User: The target is a TGS domain-containing protein from Gemmatimonadota: MSEAVRIYINGKPLDVEPTATALEAVAVWDETQADAIRSGERMITDSRGIQTANDTVVHNGAIFRIVRARQTAGDDSDYDSL

The starting binder is a 77-residue minibinder: SVMRVVRAGERFVEKFNLPPKEGLKDMLRFLAKELRRGEDVRENLEQIRNVFEALRDEVPKYRAELERLIRMVRAAQ

Predicted complex (target, then binder):
Amino acid sequence: MSEAVRIYINGKPLDVEPTATALEAVAVWDETQADAIRSGERMITDSRGIQTANDTVVHNGAIFRIVRARQTAGDDSDYDSL
Amino acid sequence: SVMRVVRAGERFVEKFNLPPKEGLKDMLRFLAKELRRGEDVRENLEQIRNVFEALRDEVPKYRAELERLIRMVRAAQ
């Protein structure tokens, strides 16, 4: 039996299936944002701003943020460019 | 003051065993970290306020405490 779990995207509550991934949850919340994440324009982070894999399975009470990703994808996080 | 929000929010979160407890606790710690770095904390404050408002709507018995927290966030904005 499915029990919806409550998550928060940018602080806004959303009820999703407990087996949903983070990207699936965003798609329920706003398909345009999901498209932006798929294209690499935006990314999903946890509540601390640490990037979360799109296929991360949600849990009850999960907090996600959708933030602007770096302009160029494919970087291997060459942090020397600070 | 934003640190007042952090301390009050942490006290609230520790009193309750609500599902977003760990995430909200992390948001508050991140808020303090960004404040120390001189970052713009307005978005983080707004998202924290959104969570407080959602919890207020979900659990009316905590309404008075959540209303106070929401007011503190607005004063810090």

Where do they meet?

Expert: Mainly along binder helices 2 and 3, which lie against the target's strands and loops. Helix 2 meets target S47, R48 and I63, while helix 3 meets target R6, Y8, N10 through P13, and R65. A binder loop also reaches target Y8 and N60. Every structure here, and every gain, loss or tie, is computed rather than measured.

User: Binder G23, in helix 2, grazes target S47 and I63. A colleague asks how G23K compares with the start in predicted binding.

Expert: It is predicted to bind more poorly, so the start remains the template, the best design so far and the base for each change. The lysine rests against target I63, but its charge may be unwelcome beside that hydrophobic side chain.

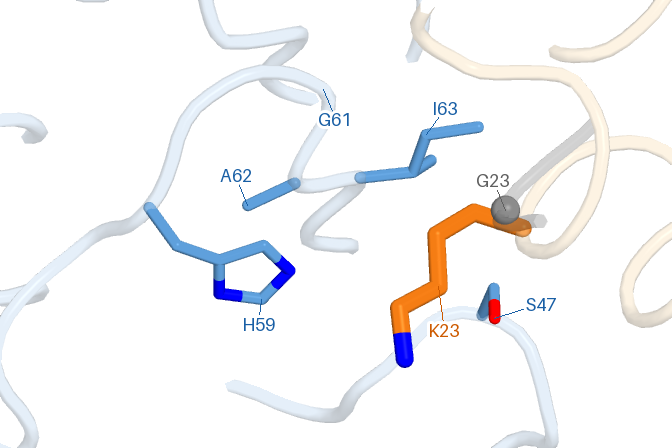
G23K near target S47, H59 and I63, with the old side chain gray, the new one orange and target residues blue. Throughout, dashed lines are the polar contacts of just the one model drawn; some don't hold up in repeat predictions, and the text doesn't count them.

User: Binder D26, also in helix 2, lies against target R48. Could D26L alter the modelled grip?

Expert: Yes, the modelled grip loosens sharply, and no reliable pose emerges. An acidic side chain probably suits the positive arginine better than leucine does.

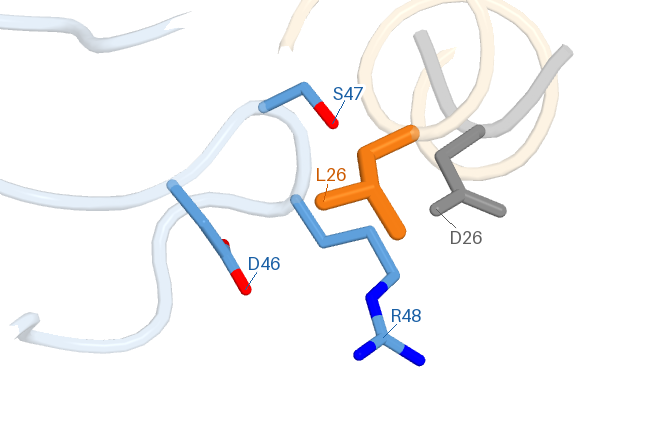
D26L laid onto the template's pose, with target D46, S47 and R48.

User: Consider P20A+E22Q+R74K. The binder's loop residue P20 touches target Y8, while E22 in helix 2 and R74 in helix 4 have no lasting contact. Does this raise, lower or preserve predicted binding?

Expert: It lowers it greatly, leaving the placement uncertain. Losing the rigid proline may matter, but this design cannot separate the three changes.

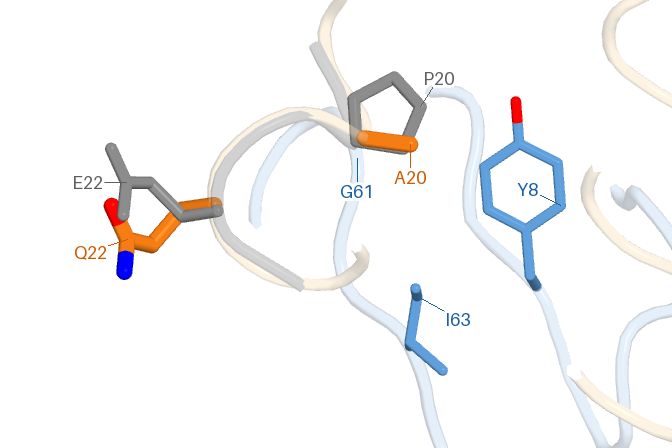
P20A+E22Q with target Y8, G61 and I63.

User: Back at binder D26, next to target R48, does D26W make a better binder?

Expert: No, a far worse one is predicted, with no dependable pose. Both leucine and tryptophan fail here, suggesting a need for something small or acidic.

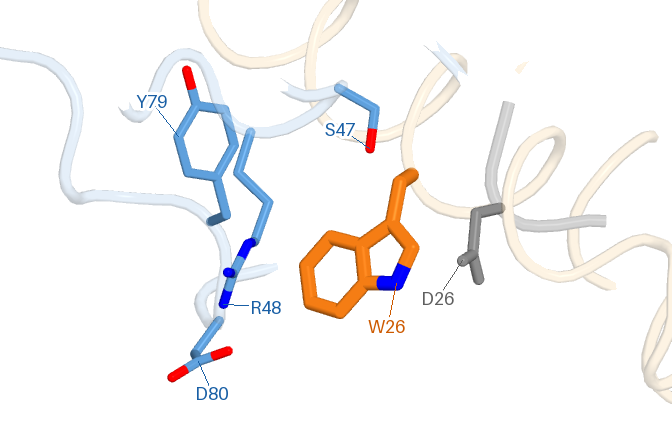
D26W with target S47, R48, Y79 and D80.

User: Binder E58, in helix 3, forms a salt bridge with target R6 and a hydrogen bond to target Y8. What does E58W do to computed affinity?

Expert: It reduces it severely, and the binder has no clear placement. Tryptophan cannot replace the carboxylate that serves both partners, which is the likely cause.

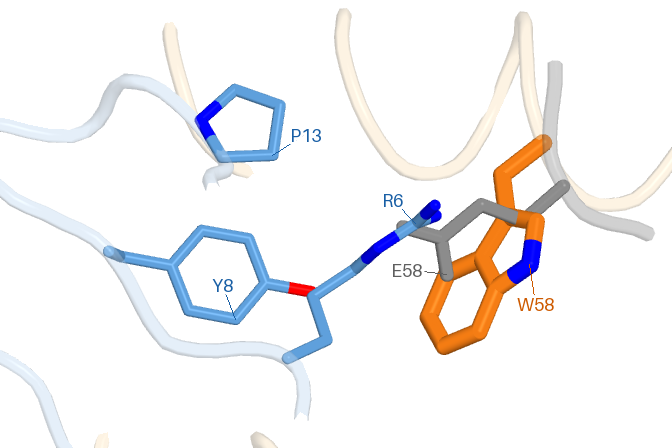
E58W with target R6, Y8 and P13.

User: Binder L55, in helix 3, only brushes target Y8. What's L55V likely to do?

Expert: It is expected to diminish binding greatly, and the pose is unresolved. So light a contact hardly explains that; perhaps the shorter, branched valine supports the helix or core less well.

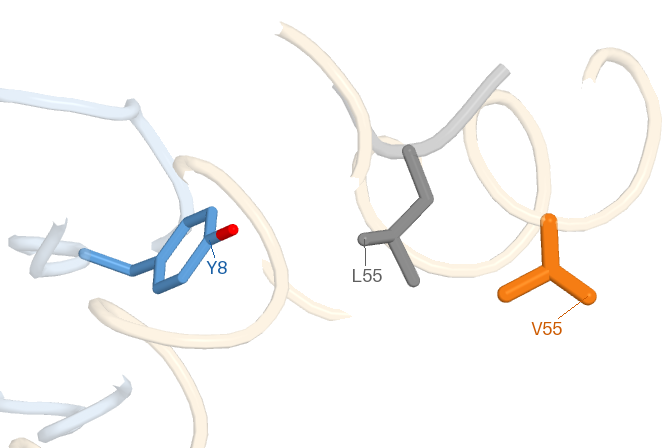
L55V laid onto the template's pose, with target Y8.

User: Binder R49, in helix 3, has no stable target contact. My colleague wonders how R49K compares with the template.

Expert: Predicted binding is comparable, and the template stays. Lysine keeps the charge and likewise finds no regular partner on the target.

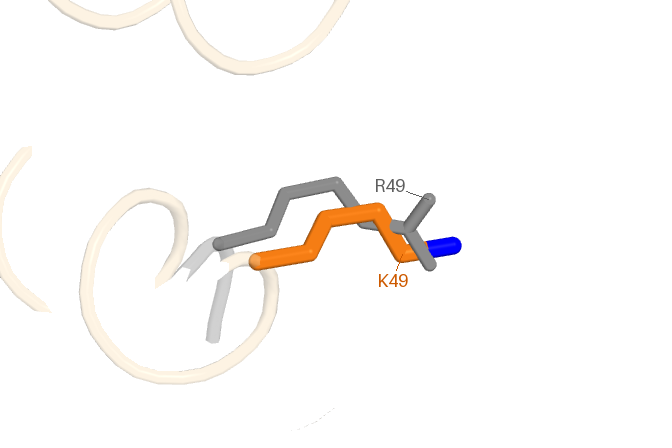
R49K, with no target residue close enough to draw.

User: Binder P19 sits in a loop against target N60. Could P19Y affect the predicted hold?

Expert: Yes, the predicted hold weakens. No trustworthy pose shows where tyrosine goes, but the loop may need proline's compactness or stiffness.

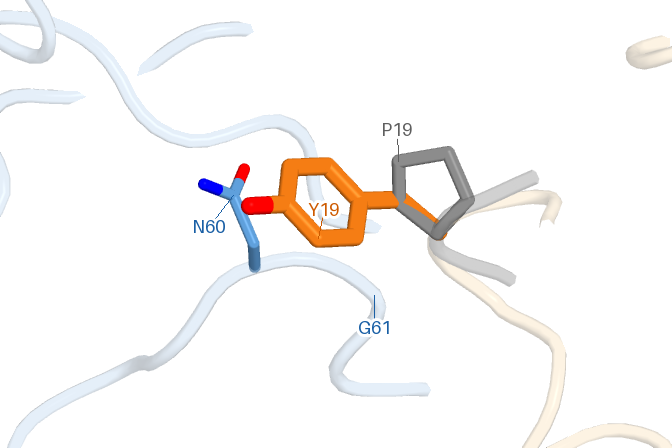
P19Y with target N60 and G61.

User: Consider A54M, in helix 3, where the binder's alanine nestles against target Y8 and P13. Does computed binding rise, fall or hold?

Expert: It falls steeply, with no convincing pose. Methionine is probably too large for a spot where the helix comes so close to the target.

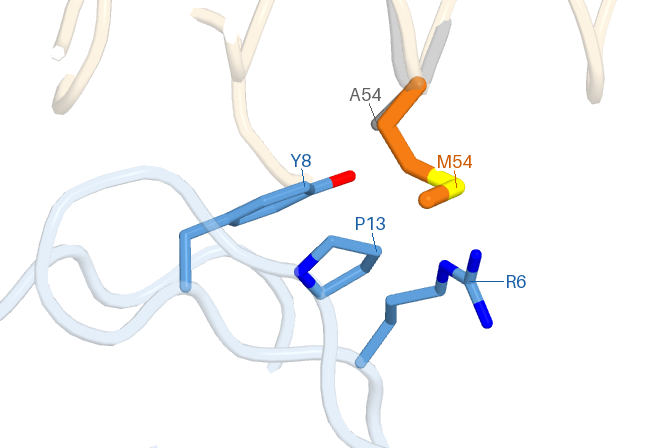
A54M laid onto the template's pose, with target R6, Y8 and P13.

User: Binder F30, in helix 2, leans on target R48. Does F30Q make a better binder?

Expert: Yes, by prediction it does, and this design becomes the template. Q30 only skims target R48, while binder D26 gains a hydrogen bond to target S47. Replacing the ring with a flexible polar side chain may let the helix settle against that polar loop.

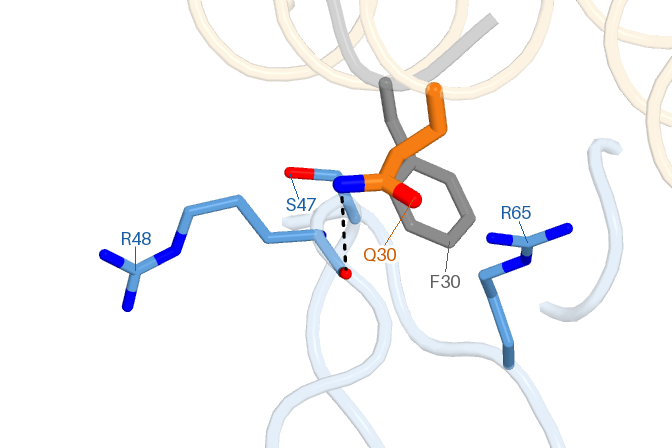
F30Q with target S47, R48 and R65.

User: Binder P20 now touches target Y8 and G61. What does P20A alone do to predicted affinity?

Expert: It reduces it greatly. Alanine still reaches target Y8 but not G61, and binder Q47 loses a hydrogen bond to target N10. Proline may shape the loop in a way that positions the wider interface.

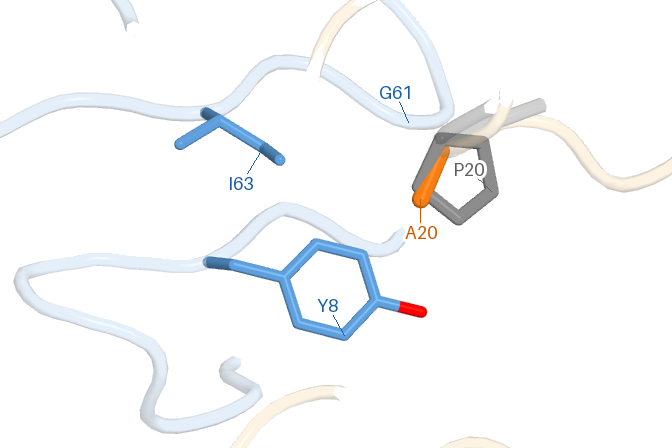
P20A with target Y8, G61 and I63.

User: Binder K21 in the loop, L31 in helix 2 and A64 in helix 4 all lack steady target contacts. What's K21M+L31N+A64R likely to do?

Expert: It is expected to enhance binding, and all three changes enter the template. N31 forms a hydrogen bond to target R65, while M21 and R64 make no lasting contact. The pose shifts: binder L24 meets target Y8 and I63, and binder M27 meets target N10. The binder's P20, D26 and V51 lose their respective links to target Y8, S47 and G11. The new bond or the new seating could help, but no single change can take the credit.

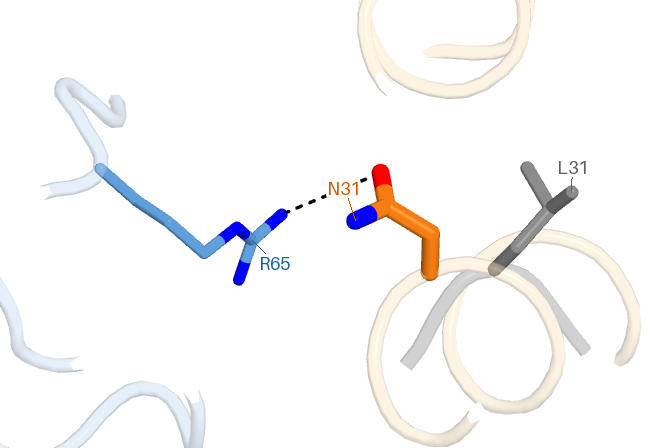
L31N with target R65, the old binder laid onto the new pose.

User: Binder E39, in a loop, makes a salt bridge with target R70. What should I tell my colleague to expect from E39T?

Expert: Poorer predicted binding than the template's. Threonine loses the bridge, plausibly the main cost. Binder L24 and M27 also give up their newly gained contacts, as binder P19 and P20 settle against the target.

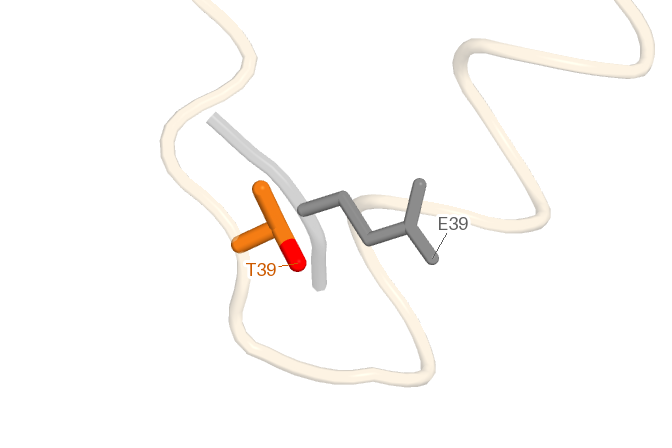
E39T, the old binder laid onto the new pose, with no target residue near enough to draw.

User: Binder N50, in helix 3, hydrogen-bonds to the backbone of target N10 and touches target G11 and K12. Could N50Y change the computed grip?

Expert: Yes, the computed grip loosens. Tyrosine still lies against target G11 and K12, but the hydrogen bond goes and the pose shifts. Asparagine's short amide seems better sized for reaching that backbone.

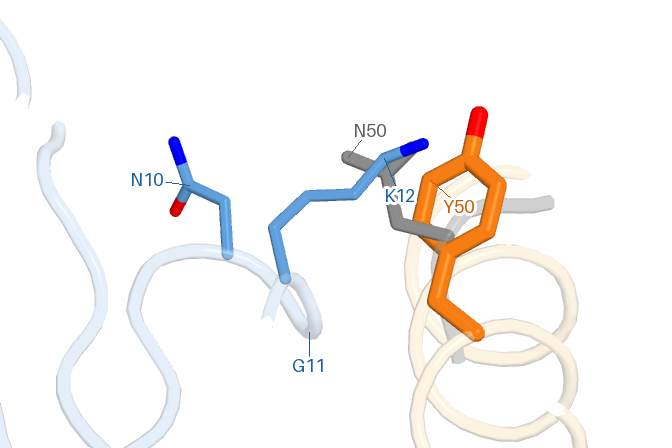
N50Y with target N10, G11 and K12.

User: Consider M27W+D40E+A54Y. Binder M27, in helix 2, contacts target N10, G11 and R65; binder D40, in a loop, pairs with target R68; binder A54 grazes target Y8 and G11. Is predicted binding raised, lowered or preserved?

Expert: Lowered a great deal, with no credible pose. Two large rings may crowd the interface, in keeping with A54M, though the blame cannot be divided among the changes.

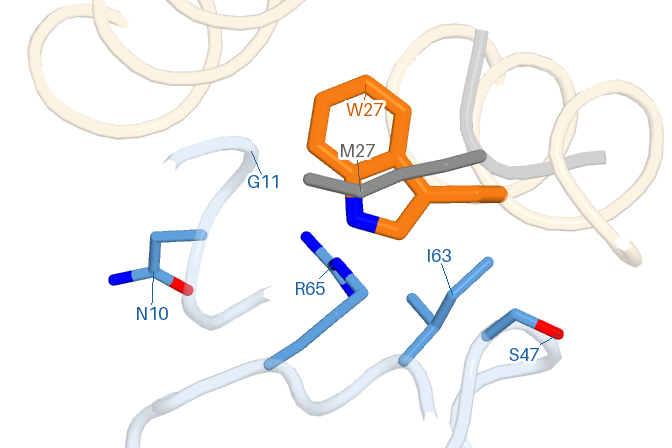
M27W with target N10, G11, S47, I63 and R65.

User: Binder N31 hydrogen-bonds to target R65, while binder E14, in helix 1, and R74 have no regular partner. Does E14K+N31L+R74K make a better binder?

Expert: No, it is predicted to be about the same, so the template stays. None of the new residues holds a target contact. The N31 bond disappears, as does binder L24's packing, while binder P20 meets target Y8 and I63 and binder D26 regains target S47. Those gains may compensate, so the N31 bond does not look essential.

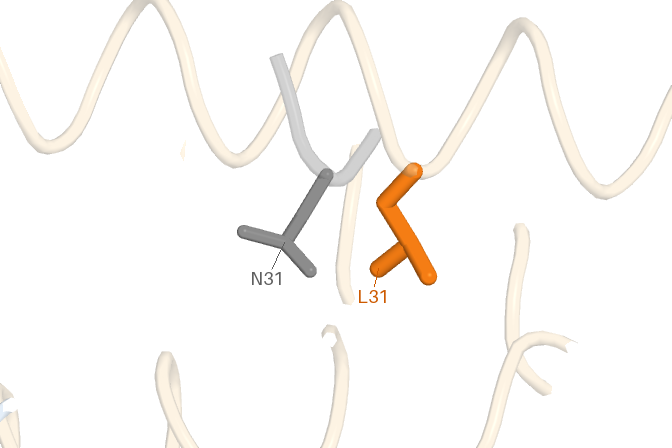
N31L, the old binder laid onto the new pose, with no target residue in drawing range.

User: The binder's own R42, in helix 3, has no persistent target contact. What does R42E do to modelled affinity?

Expert: It raises it, and the change joins the template. E42 has no persistent contact either, so contacts don't explain the gain. A more negative binder may simply suit this arginine-rich site.

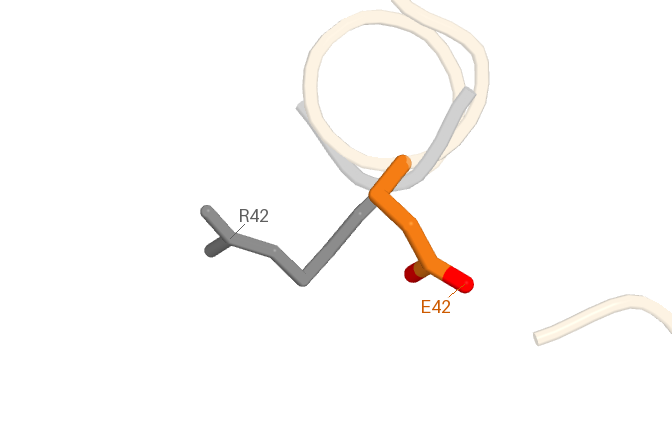
R42E, with no target residue close enough to show.

User: Binder R49 still has no stable partner on the target. What's R49K likely to do on this template?

Expert: It is expected to diminish binding greatly, although it was neutral earlier. Lysine also lacks a partner, yet binder L24 leaves target Y8 and I63, binder M27 leaves target N10, and the binder's P19 and P20 move in. The cause is unclear, but a change tolerated in one design need not be tolerated in another.

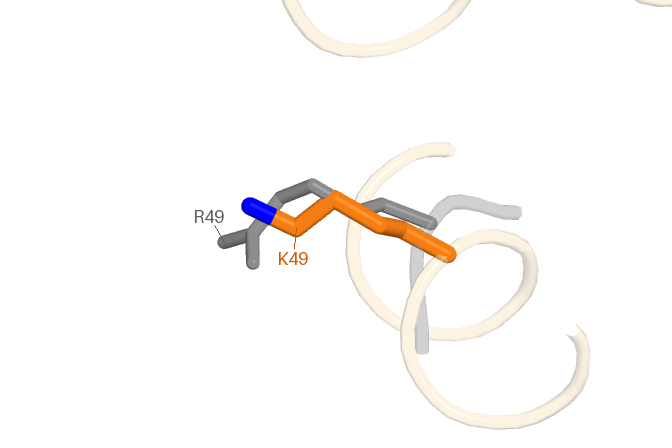
R49K, the old binder laid onto the new pose, with no target residue near enough to show.

User: Binder M21 now brushes target Y8, binder M27 contacts target N10, G11, I63 and R65, and binder Q47, in helix 3, hydrogen-bonds to target N10 and R65. My colleague asks how M21K+M27L+Q47D compares with the template.

Expert: It is predicted to bind far more poorly. K21 holds no contact, L27 lies against target S47 and I63, and binder Q30 leaves target R48. D47 touches target N10 and forms a salt bridge with target R65. That bridge apparently cannot offset the lost hydrogen bonds and packing, though no change is isolated here.

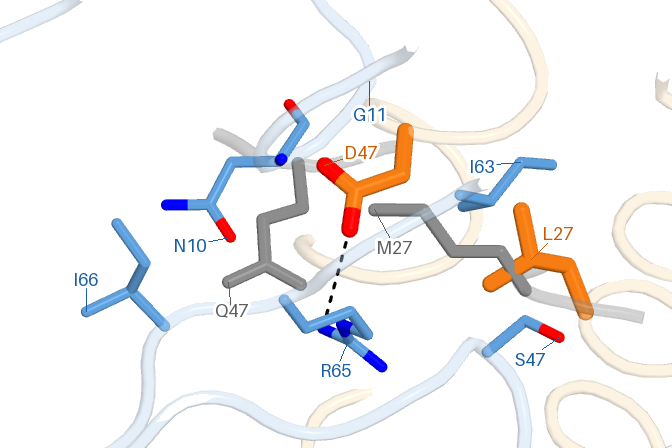
M27L+Q47D with target N10, G11, S47, I63 and R65.

User: Which design is best overall?

Expert: The one carrying K21M+F30Q+L31N+R42E+A64R, predicted to bind far better than the start, with a confidently modelled interface: SVMRVVRAGERFVEKFNLPPMEGLKDMLRQNAKELRRGEDVEENLEQIRNVFEALRDEVPKYRRELERLIRMVRAAQ

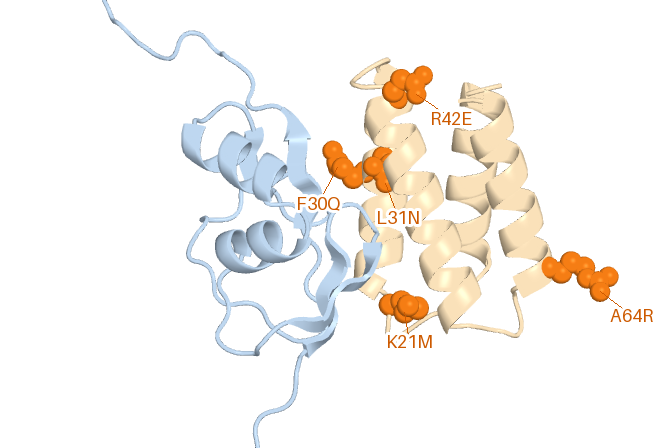
The final complex, with the target pale blue, the binder pale orange and side chains that differ from the start as orange spheres.

User: What does this target want from a binder?

Expert: The predictions favor acidic side chains facing its arginines. In the best design, binder E58 pairs with target R6 and bonds to target Y8, binder E34 pairs with target R65, and binder E43 with target R42. Keeping binder D26, E39 and E42 is favored too.

Amides suit the polar parts: binder Q47 bonds to target N10 and R65, binder N44 to target R65, and binder N50 to the target's N10 backbone, while binder Q30 rests on target R48. Hydrophobic packing comes from binder L24, on target Y8 and I63, and binder M27, which spans target N10, G11, I63 and R65.

On the binder, the predictions also favor a small residue at 54 and keeping P19, P20, R49 and L55, even though these are not main contacts in the final pose. They argue against lysine at 23 and against large hydrophobic or aromatic replacements for D26, N50 or E58.